# Designing a minibinder against a sesame Copia-like protein

A tyrosine on a target helix lies at the heart of this site, touched by both of the binder's interface helices. The target is a retrotransposon Copia-like N-terminal domain-containing protein from Sesamum, and its partner is a 66-residue minibinder.

Target sequence: MVMVSALLTGNNYLAWSRAVKCGLTTKMKLDFIDGTAVKPTGNGGDIKRWNRTDYMVTTWILNCMSKELAEAFMYVGSLRDLWLELEAQFRRAILPPSINYSMRLDK

Starting binder: MSEEEKKEKLEIAKRRLKDAIDGFIEEDTPESIEDLKEVVRLQKELLGDDDPEIKEIFSEAEDYLQ

Predicted complex (target, then binder):
Amino acid sequence: MVMVSALLTGNNYLAWSRAVKCGLTTKMKLDFIDGTAVKPTGNGGDIKRWNRTDYMVTTWILNCMSKELAEAFMYVGSLRDLWLELEAQFRRAILPPSINYSMRLDK
Amino acid sequence: MSEEEKKEKLEIAKRRLKDAIDGFIEEDTPESIEDLKEVVRLQKELLGDDDPEIKEIFSEAEDYLQ
């Protein structure tokens, strides 16, 4: 599936995030990144459906970024956590040059 | 990140993968099958084959899809 015309880099976060949100809106999944898709309580089909949808959208977003970036973020515990971490890392005016392979996870 | 934190994150990732794959298989609809195919294809590239438990989870999904 192709939600974006260019993979996430440090220079294109705003355009990239708009494209991702547009694609998620089309698939009716935007609420998983804005915090309104609250994880259901209890057991049964509702939480199972939520879990697999959360994972599927996580997978889509990881595939909208370079492999190097995806490897830095692939262990997140939820889509909401992934999205918040991306905002924290890339919405800032100063993006650490060290988000590449050698400094975030492999020291 | 400490070695313990890396191991914990990997275990969380394994559980998320397993739970998601089991959920797609349990739903067993044409839509869930197509979603599972996409998830398996994309996640195999990210997670690789270094972890034998991850390989086994993917093998379960592939057997179902066959």

That tyrosine is target Y55. The binder's first helix reaches target K48, R52 and the loop from Y75 to S78, while its second lies against target M56, T59 and M74. All structures and changes in binding described here come from computation, not experiment.

Every replacement is in the binder. Each mutant is made from the running best and compared with it, and its replacements carry forward only if it becomes the new running best.

## The central helix and its flanks

Binder R16 forms a salt bridge with target D54 and hydrogen bonds to T58 and the loop. Binder V39 touches target Y55 and M56, and binder L46 touches target L62. What happens with R16→N, V39→M and L46→Y?

Result: Predicted affinity falls sharply, and the binder cannot be placed reliably. Asparagine probably lacks the reach and charge for arginine's contacts, though either of the enlarged side chains could also interfere.

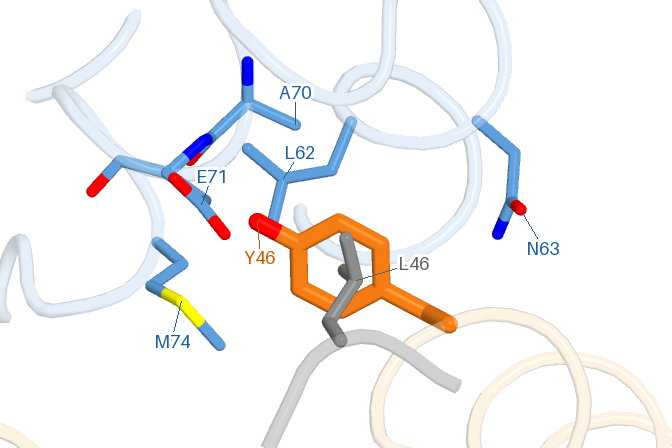
Binder L46→Y, with the old side chain gray, the new one orange, and target L62, A70 and M74 blue. Here and below, any dashes link polar atoms that lie close in one sampled model; the description keeps to bonds found in a majority of the models.

Binder E26, on the first helix, makes a salt bridge with target K48. What does E26→D do?

Result: The mutant is predicted to bind more tightly and becomes the running best. The salt bridge survives, binder D19 now meets target N51, and binder L47 meets target Y75, while some other packing is lost. The shorter acid may let the helix settle differently.

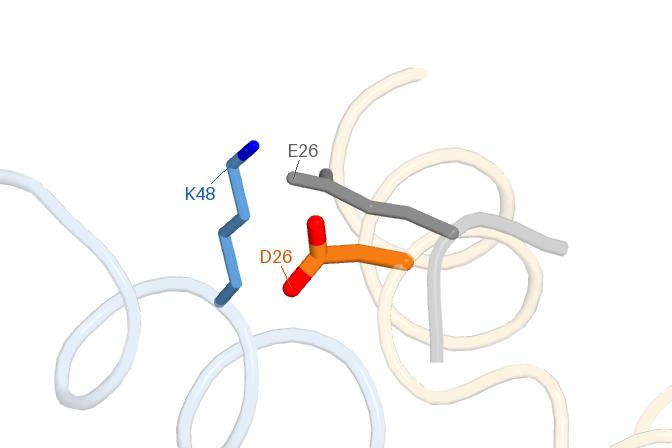
Binder E26→D beside target K48.

Binder K6 has no steady partner, D35 rests on target M56, and binder Q43 hydrogen bonds to target Y55 and T59. How do K6→E, D35→L and Q43→Y fare?

Result: Binding is predicted to weaken greatly. Binder E6 stays free, L35 keeps target M56, and binder Y43 spreads across target Y55, T59, L62 and M74. Several first-helix contacts disappear, so the large ring may wedge the partners apart, though its effect is not isolated.

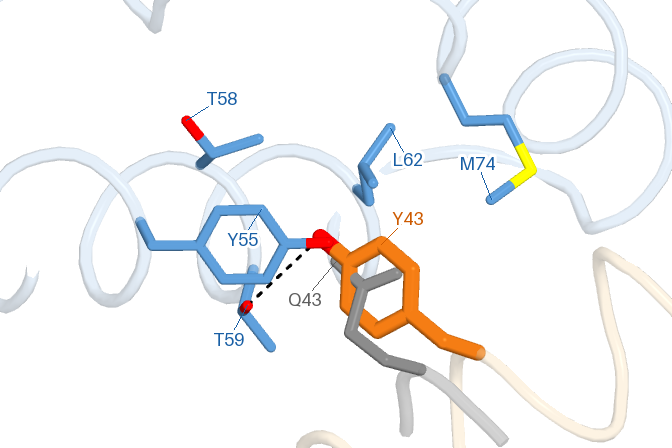
Binder Q43→Y among target Y55, T59, L62 and M74.

What if Q43→L alone replaces the amide bonded to target Y55 and T59?

Result: Predicted affinity falls. Leucine still touches target Y55, but gives up the hydrogen bonds without finding new partners. Its shape may suit this spot poorly.

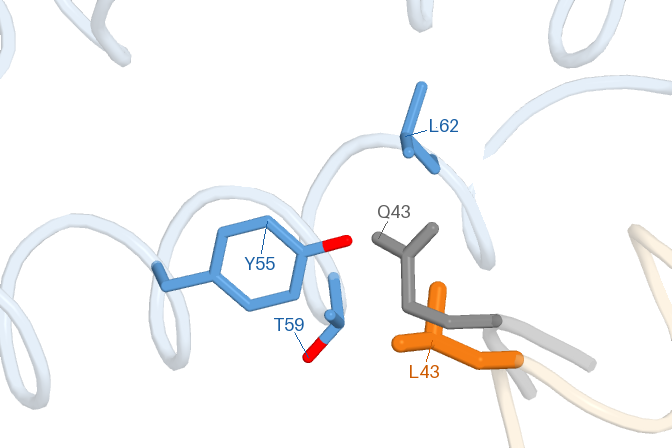
Binder Q43→L near target Y55, T59 and L62.

Binder F24 lies against target R52 and M56, and binder E27 pairs with the charge of that arginine. What follows from F24→D and E27→D?

Result: The mutant is predicted to bind far more weakly. The binder shifts, with D24 only grazing target R52 and binder D27 holding no steady contact. Short acids apparently cannot supply the ring's surface or glutamate's reach, even near a positive charge.

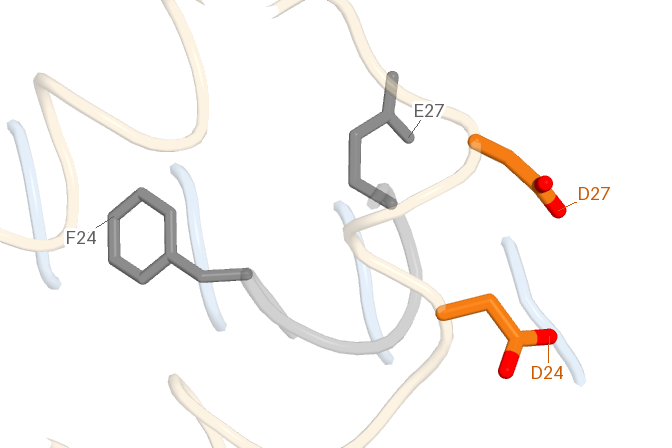
Binder F24→D and E27→D, with the old binder laid onto the new pose.

Binder A13 touches target Y75, binder L42 touches target T59 and N63, and binder Q43 bonds to target Y55 and T59. What do A13→L, L42→R and Q43→R do?

Result: Predicted affinity drops steeply. All three keep their partners and L13 adds target M74, while binder R16 loses its packing against target T58. These modest changes do not explain so large a fall.

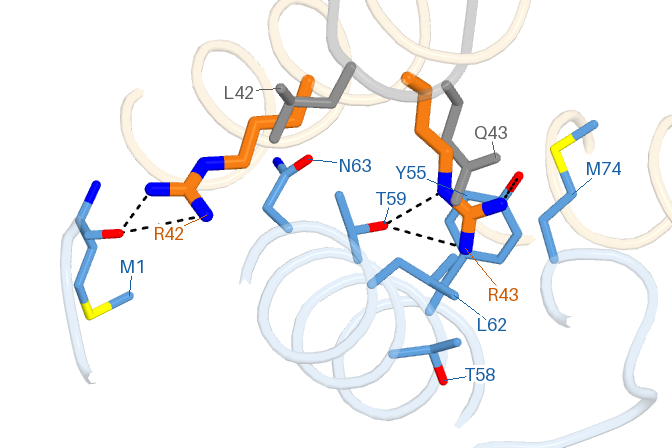
Binder L42→R and Q43→R near target Y55, T59, L62 and N63.

## The edges of the site

On the second helix, binder E45 grazes target K67, and binder L46 sits against target L62 and A70. How do E45→W and L46→T affect binding?

Result: They are predicted to weaken it. Binder W45 leans on target K67 and bonds to it through the backbone, while binder T46 touches target M74 instead of the old partners. Small, polar threonine may cover this nonpolar patch less well, but either replacement could be responsible.

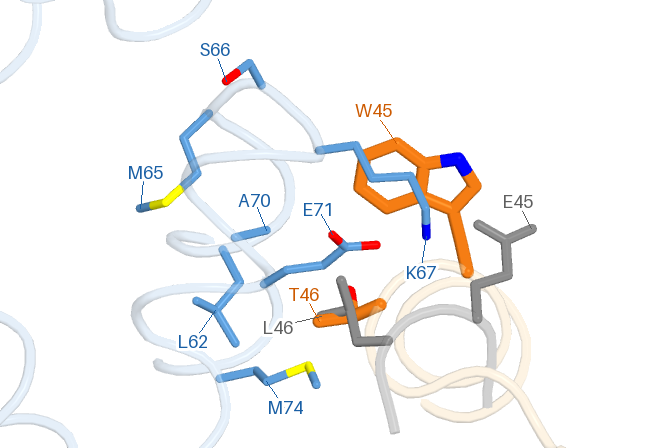
Binder E45→W and L46→T near target L62, K67, A70 and M74.

Binder L17 contacts target Y55, binder D26 pairs with target K48, and binder L47 meets target M74 and Y75. What comes of L17→G, D26→L and L47→H?

Result: This mutant is predicted to bind more weakly. Binder H47 keeps both partners, but G17 hardly reaches target Y55, and binder L26 touches target K48 without a salt bridge. Glycine may cost helix stability as well as packing.

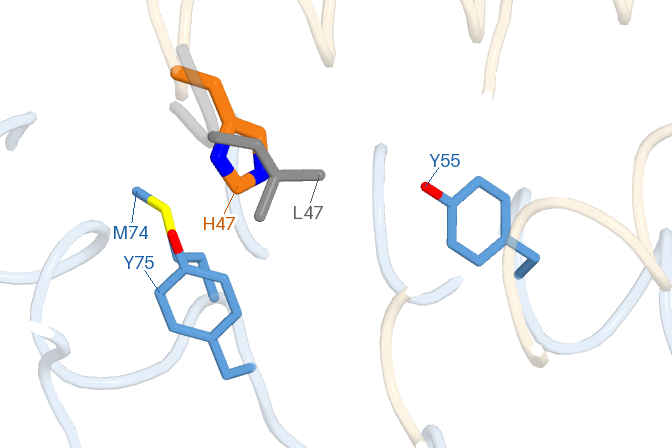
Binder L47→H beside target Y55, M74 and Y75.

Binder G23 skims target K48 and R52, binder D26 pairs with target K48, and binder D35 touches target M56. What about G23→R, D26→E and D35→V?

Result: Predicted affinity falls. Binder V35 touches target R52 and M56, but in the shifted pose neither binder R23 nor E26 has a steady partner. An arginine facing two positive target residues may push this end away.

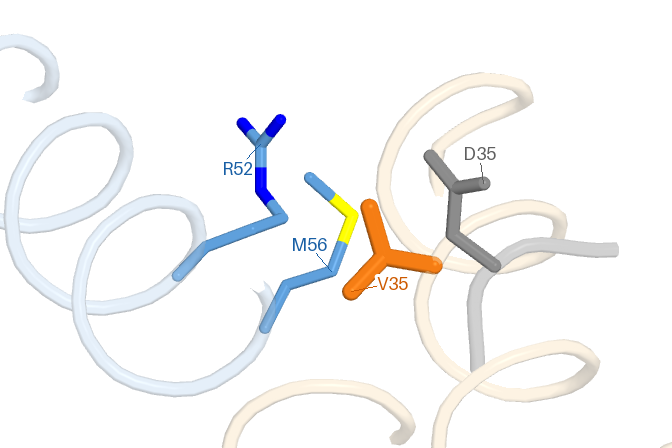
Binder D35→V near target R52 and M56.

## Around target Y55 and the loop

Binder K6 lacks a steady contact, while Q43 bonds to target Y55 and T59. What is the effect of K6→N and Q43→T?

Result: Predicted affinity is about unchanged, so the running best stays. Binder N6 brushes target S102 and L105, and binder T43 rests on target Y55 without the hydrogen bonds. Those bonds therefore seem dispensable with some side chains.

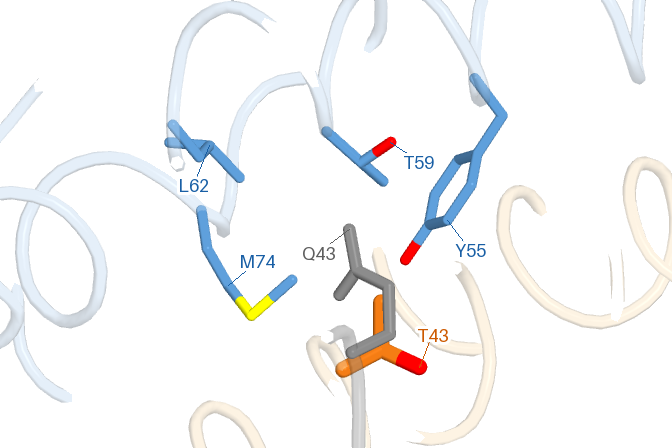
Binder Q43→T among target Y55, T59, L62 and M74.

Binder R16 and E27 form salt bridges with target D54 and R52 respectively, and binder Q43 bonds to target Y55 and T59. How do R16→H, E27→Q and Q43→I fare?

Result: Predicted affinity rises, giving a new running best. Binder H16 hydrogen bonds to target D54 and the V76 backbone, binder Q27 bonds to target R52, and binder I43 fits against target Y55, T59 and M74. Keeping polar partners while extending nonpolar packing may explain the gain, though the three share the credit.

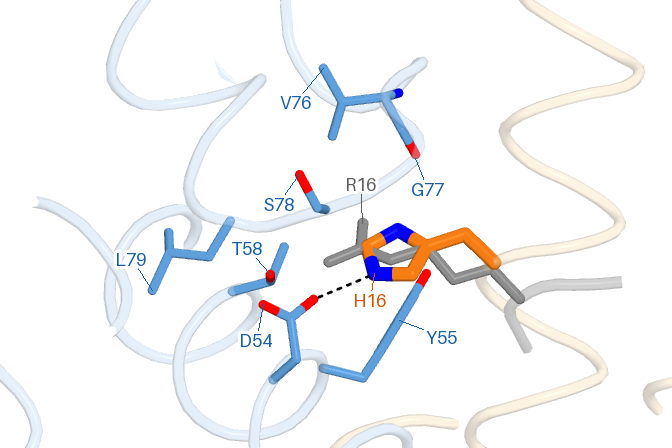
Binder R16→H near target D54, Y55, V76 and G77.

In this design, binder I12 rests against V76 in the target loop. What does I12→Y do?

Result: It is predicted to weaken binding greatly. Tyrosine only skims target V76 and G77, and binder H16 loses its packing on target V76 despite gaining a bond to the G77 backbone. The ring probably fits this loop worse than a compact branched side chain.

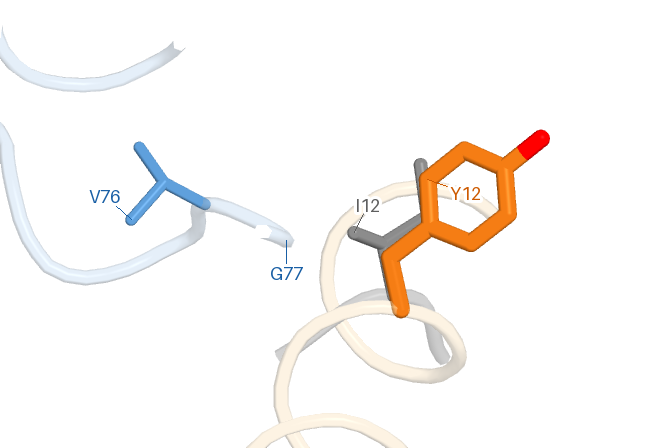
Binder I12→Y beside target V76 and G77.

## The polar residues along the target helix

Binder D19 touches target N51, binder D26 pairs with target K48, and binder L42 meets target T59 and N63. What follows from D19→E, D26→E and L42→R?

Result: Predicted binding holds roughly level, and the running best stays. Binder E19 gains a salt bridge to target K39, binder E26 keeps target K48, and binder R42 adds hydrogen bonds to target N63 and the L62 backbone. The new bonds may only repay the cost of displacing water.

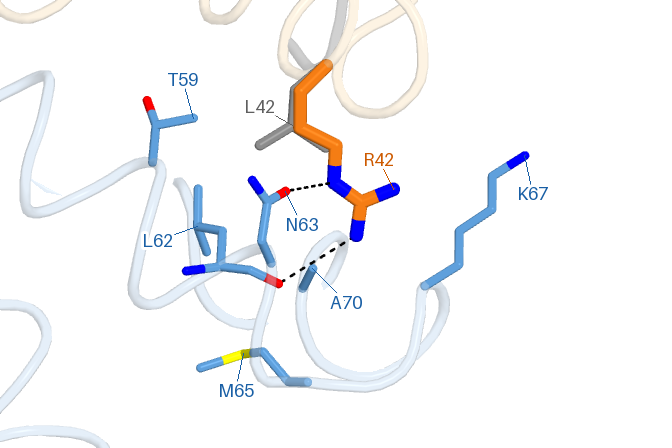
Binder L42→R near target T59, L62 and N63.

The backbone of binder G23 bonds to target R52, and binder F24 covers target R52 and M56. What happens with G23→D and F24→V?

Result: The mutant is predicted to bind much more weakly. It adopts a different pose, where D23 forms a salt bridge with target R52 and binder V24 has no steady contact. Losing the ring plausibly matters, as may filling the space beside glycine.

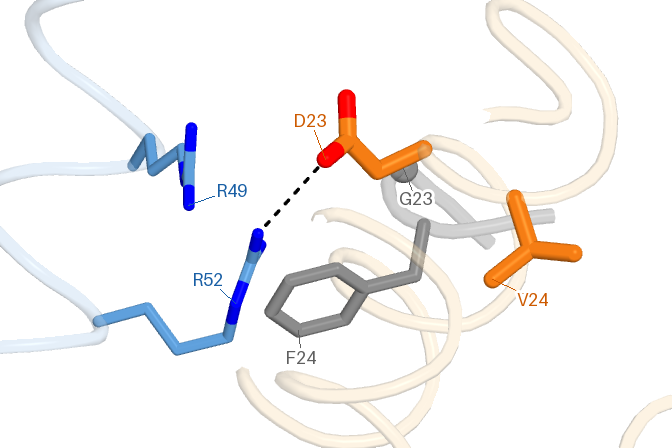
Binder G23→D and F24→V near target R49 and R52, with the old binder laid onto the new pose.

Binder E38, on the second helix, hydrogen bonds to target N63. How does E38→H fare?

Result: Predicted affinity falls sharply. Histidine touches target M1 instead and the binder shifts, breaking the links from binder K9 to target E85 and from binder H16 to target D54. Glutamate may help hold the helices in position.

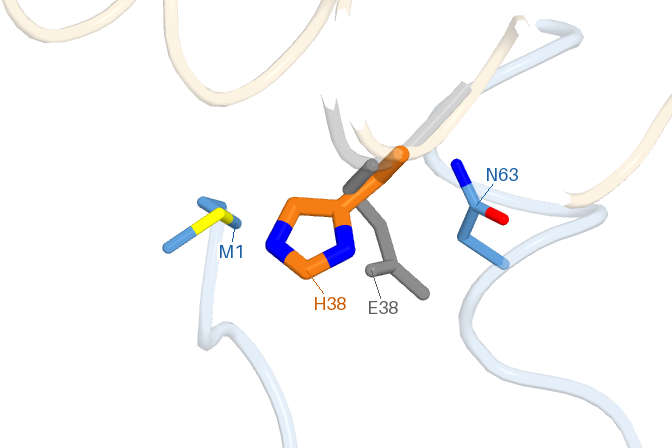
Binder E38→H near target M1 and N63, with the old binder laid onto the new pose.

Binder H16 bonds to target D54 and the loop, and binder D26 pairs with target K48. What do H16→R and D26→Y do?

Result: Together they are predicted to strengthen binding, and the mutant becomes the running best. Binder R16 regains its salt bridge to target D54 and its bond to T58, while binder Y26 lies against target G45 and K48. The restored charge pair, the ring's broad surface or both may outweigh the lost bridge to K48.

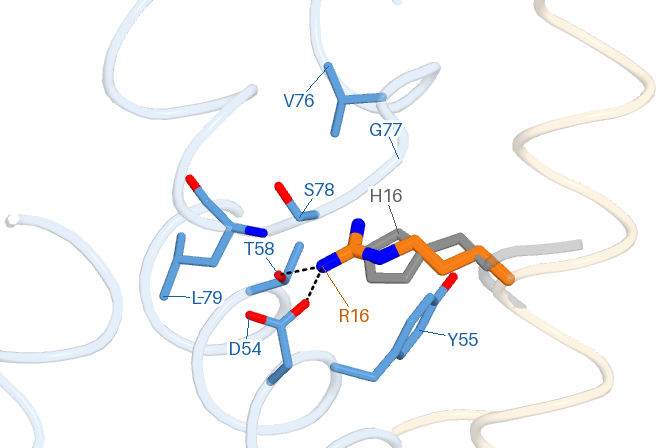
Binder H16→R near target D54, Y55, T58 and G77.

Binder G23 skims target K48 and R52, binder Y26 covers target G45 and K48, and binder Q27 bonds to target R52. What comes of G23→A, Y26→E and Q27→E?

Result: Predicted affinity drops greatly, although the acids form salt bridges with target K48 and R52 and binder A23 touches both. Binder D19 loses target N51 and binder F24 loses target M56. The added methyl group may lift the helix, or the tyrosine's packing may be missed.

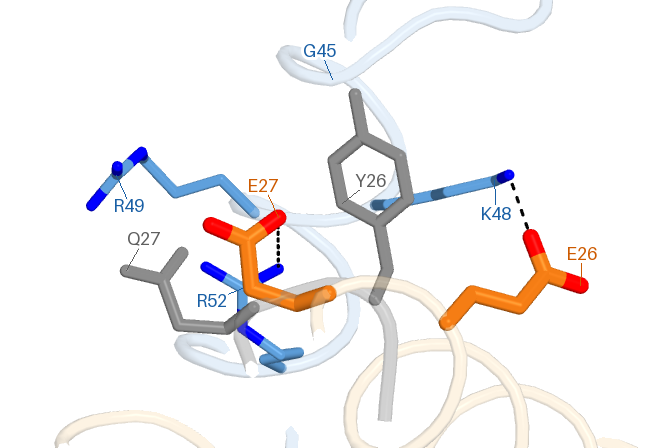
Binder Y26→E and Q27→E near target G45, K48, R49 and R52.

Binder L17 lies against target Y55, and binder D19 against target N51. What is the effect of L17→R and D19→Q?

Result: Binding is predicted to be far weaker, and no reliable arrangement of the complex emerges. Forcing a charge into leucine's nonpolar contact is a plausible cause, though D19→Q may contribute.

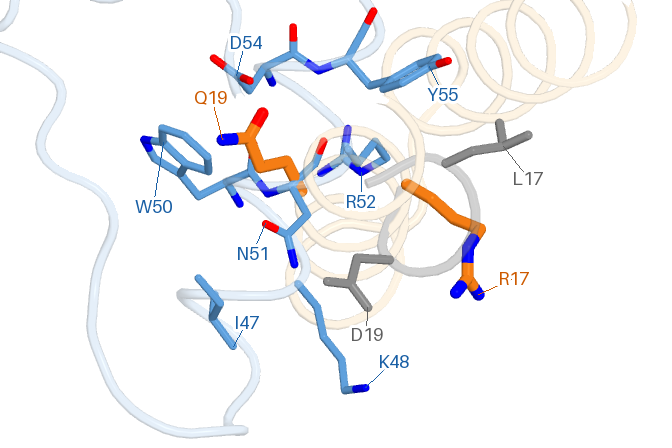
Binder L17→R and D19→Q near target N51, D54 and Y55, with the mutant laid onto the earlier design's pose.

## The whole interface

The overall best design comes from the H16→R and D26→Y mutant. It differs from the start by E26→Y, E27→Q and Q43→I, and is predicted to bind far more tightly through a confidently modelled interface.

Final binder: MSEEEKKEKLEIAKRRLKDAIDGFIYQDTPESIEDLKEVVRLIKELLGDDDPEIKEIFSEAEDYLQ

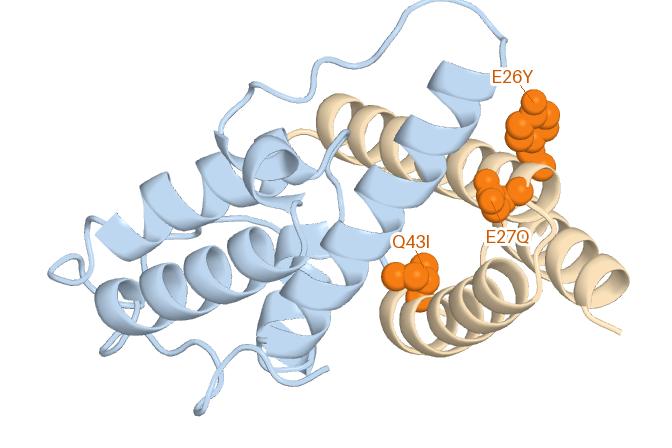
The final complex, with the target pale blue, the binder pale orange and side chains that differ from the start as orange spheres.

The predictions favor compact nonpolar side chains around target Y55, supplied by binder L17, A20, V39 and I43, with L46 and L47 extending the patch to target M74. At binder position 16 they favor a hydrogen bond donor that reaches target D54: arginine in the best design, with histidine also workable. Facing target K48 and R52, the favored binder combination is glycine at 23, aromatic rings at 24 and 26, and glutamine at 27. Single replacements also support keeping binder I12 and E38.

The predictions disfavor tyrosine at binder position 12, histidine at 38 and leucine at 43. Less certainly, because the replacements come in groups, they argue against removing L17 or F24, enlarging G23, or placing tyrosine or arginine at 43. Extra salt bridges do not reliably raise predicted affinity here, and they appear to be a poor trade for close packing.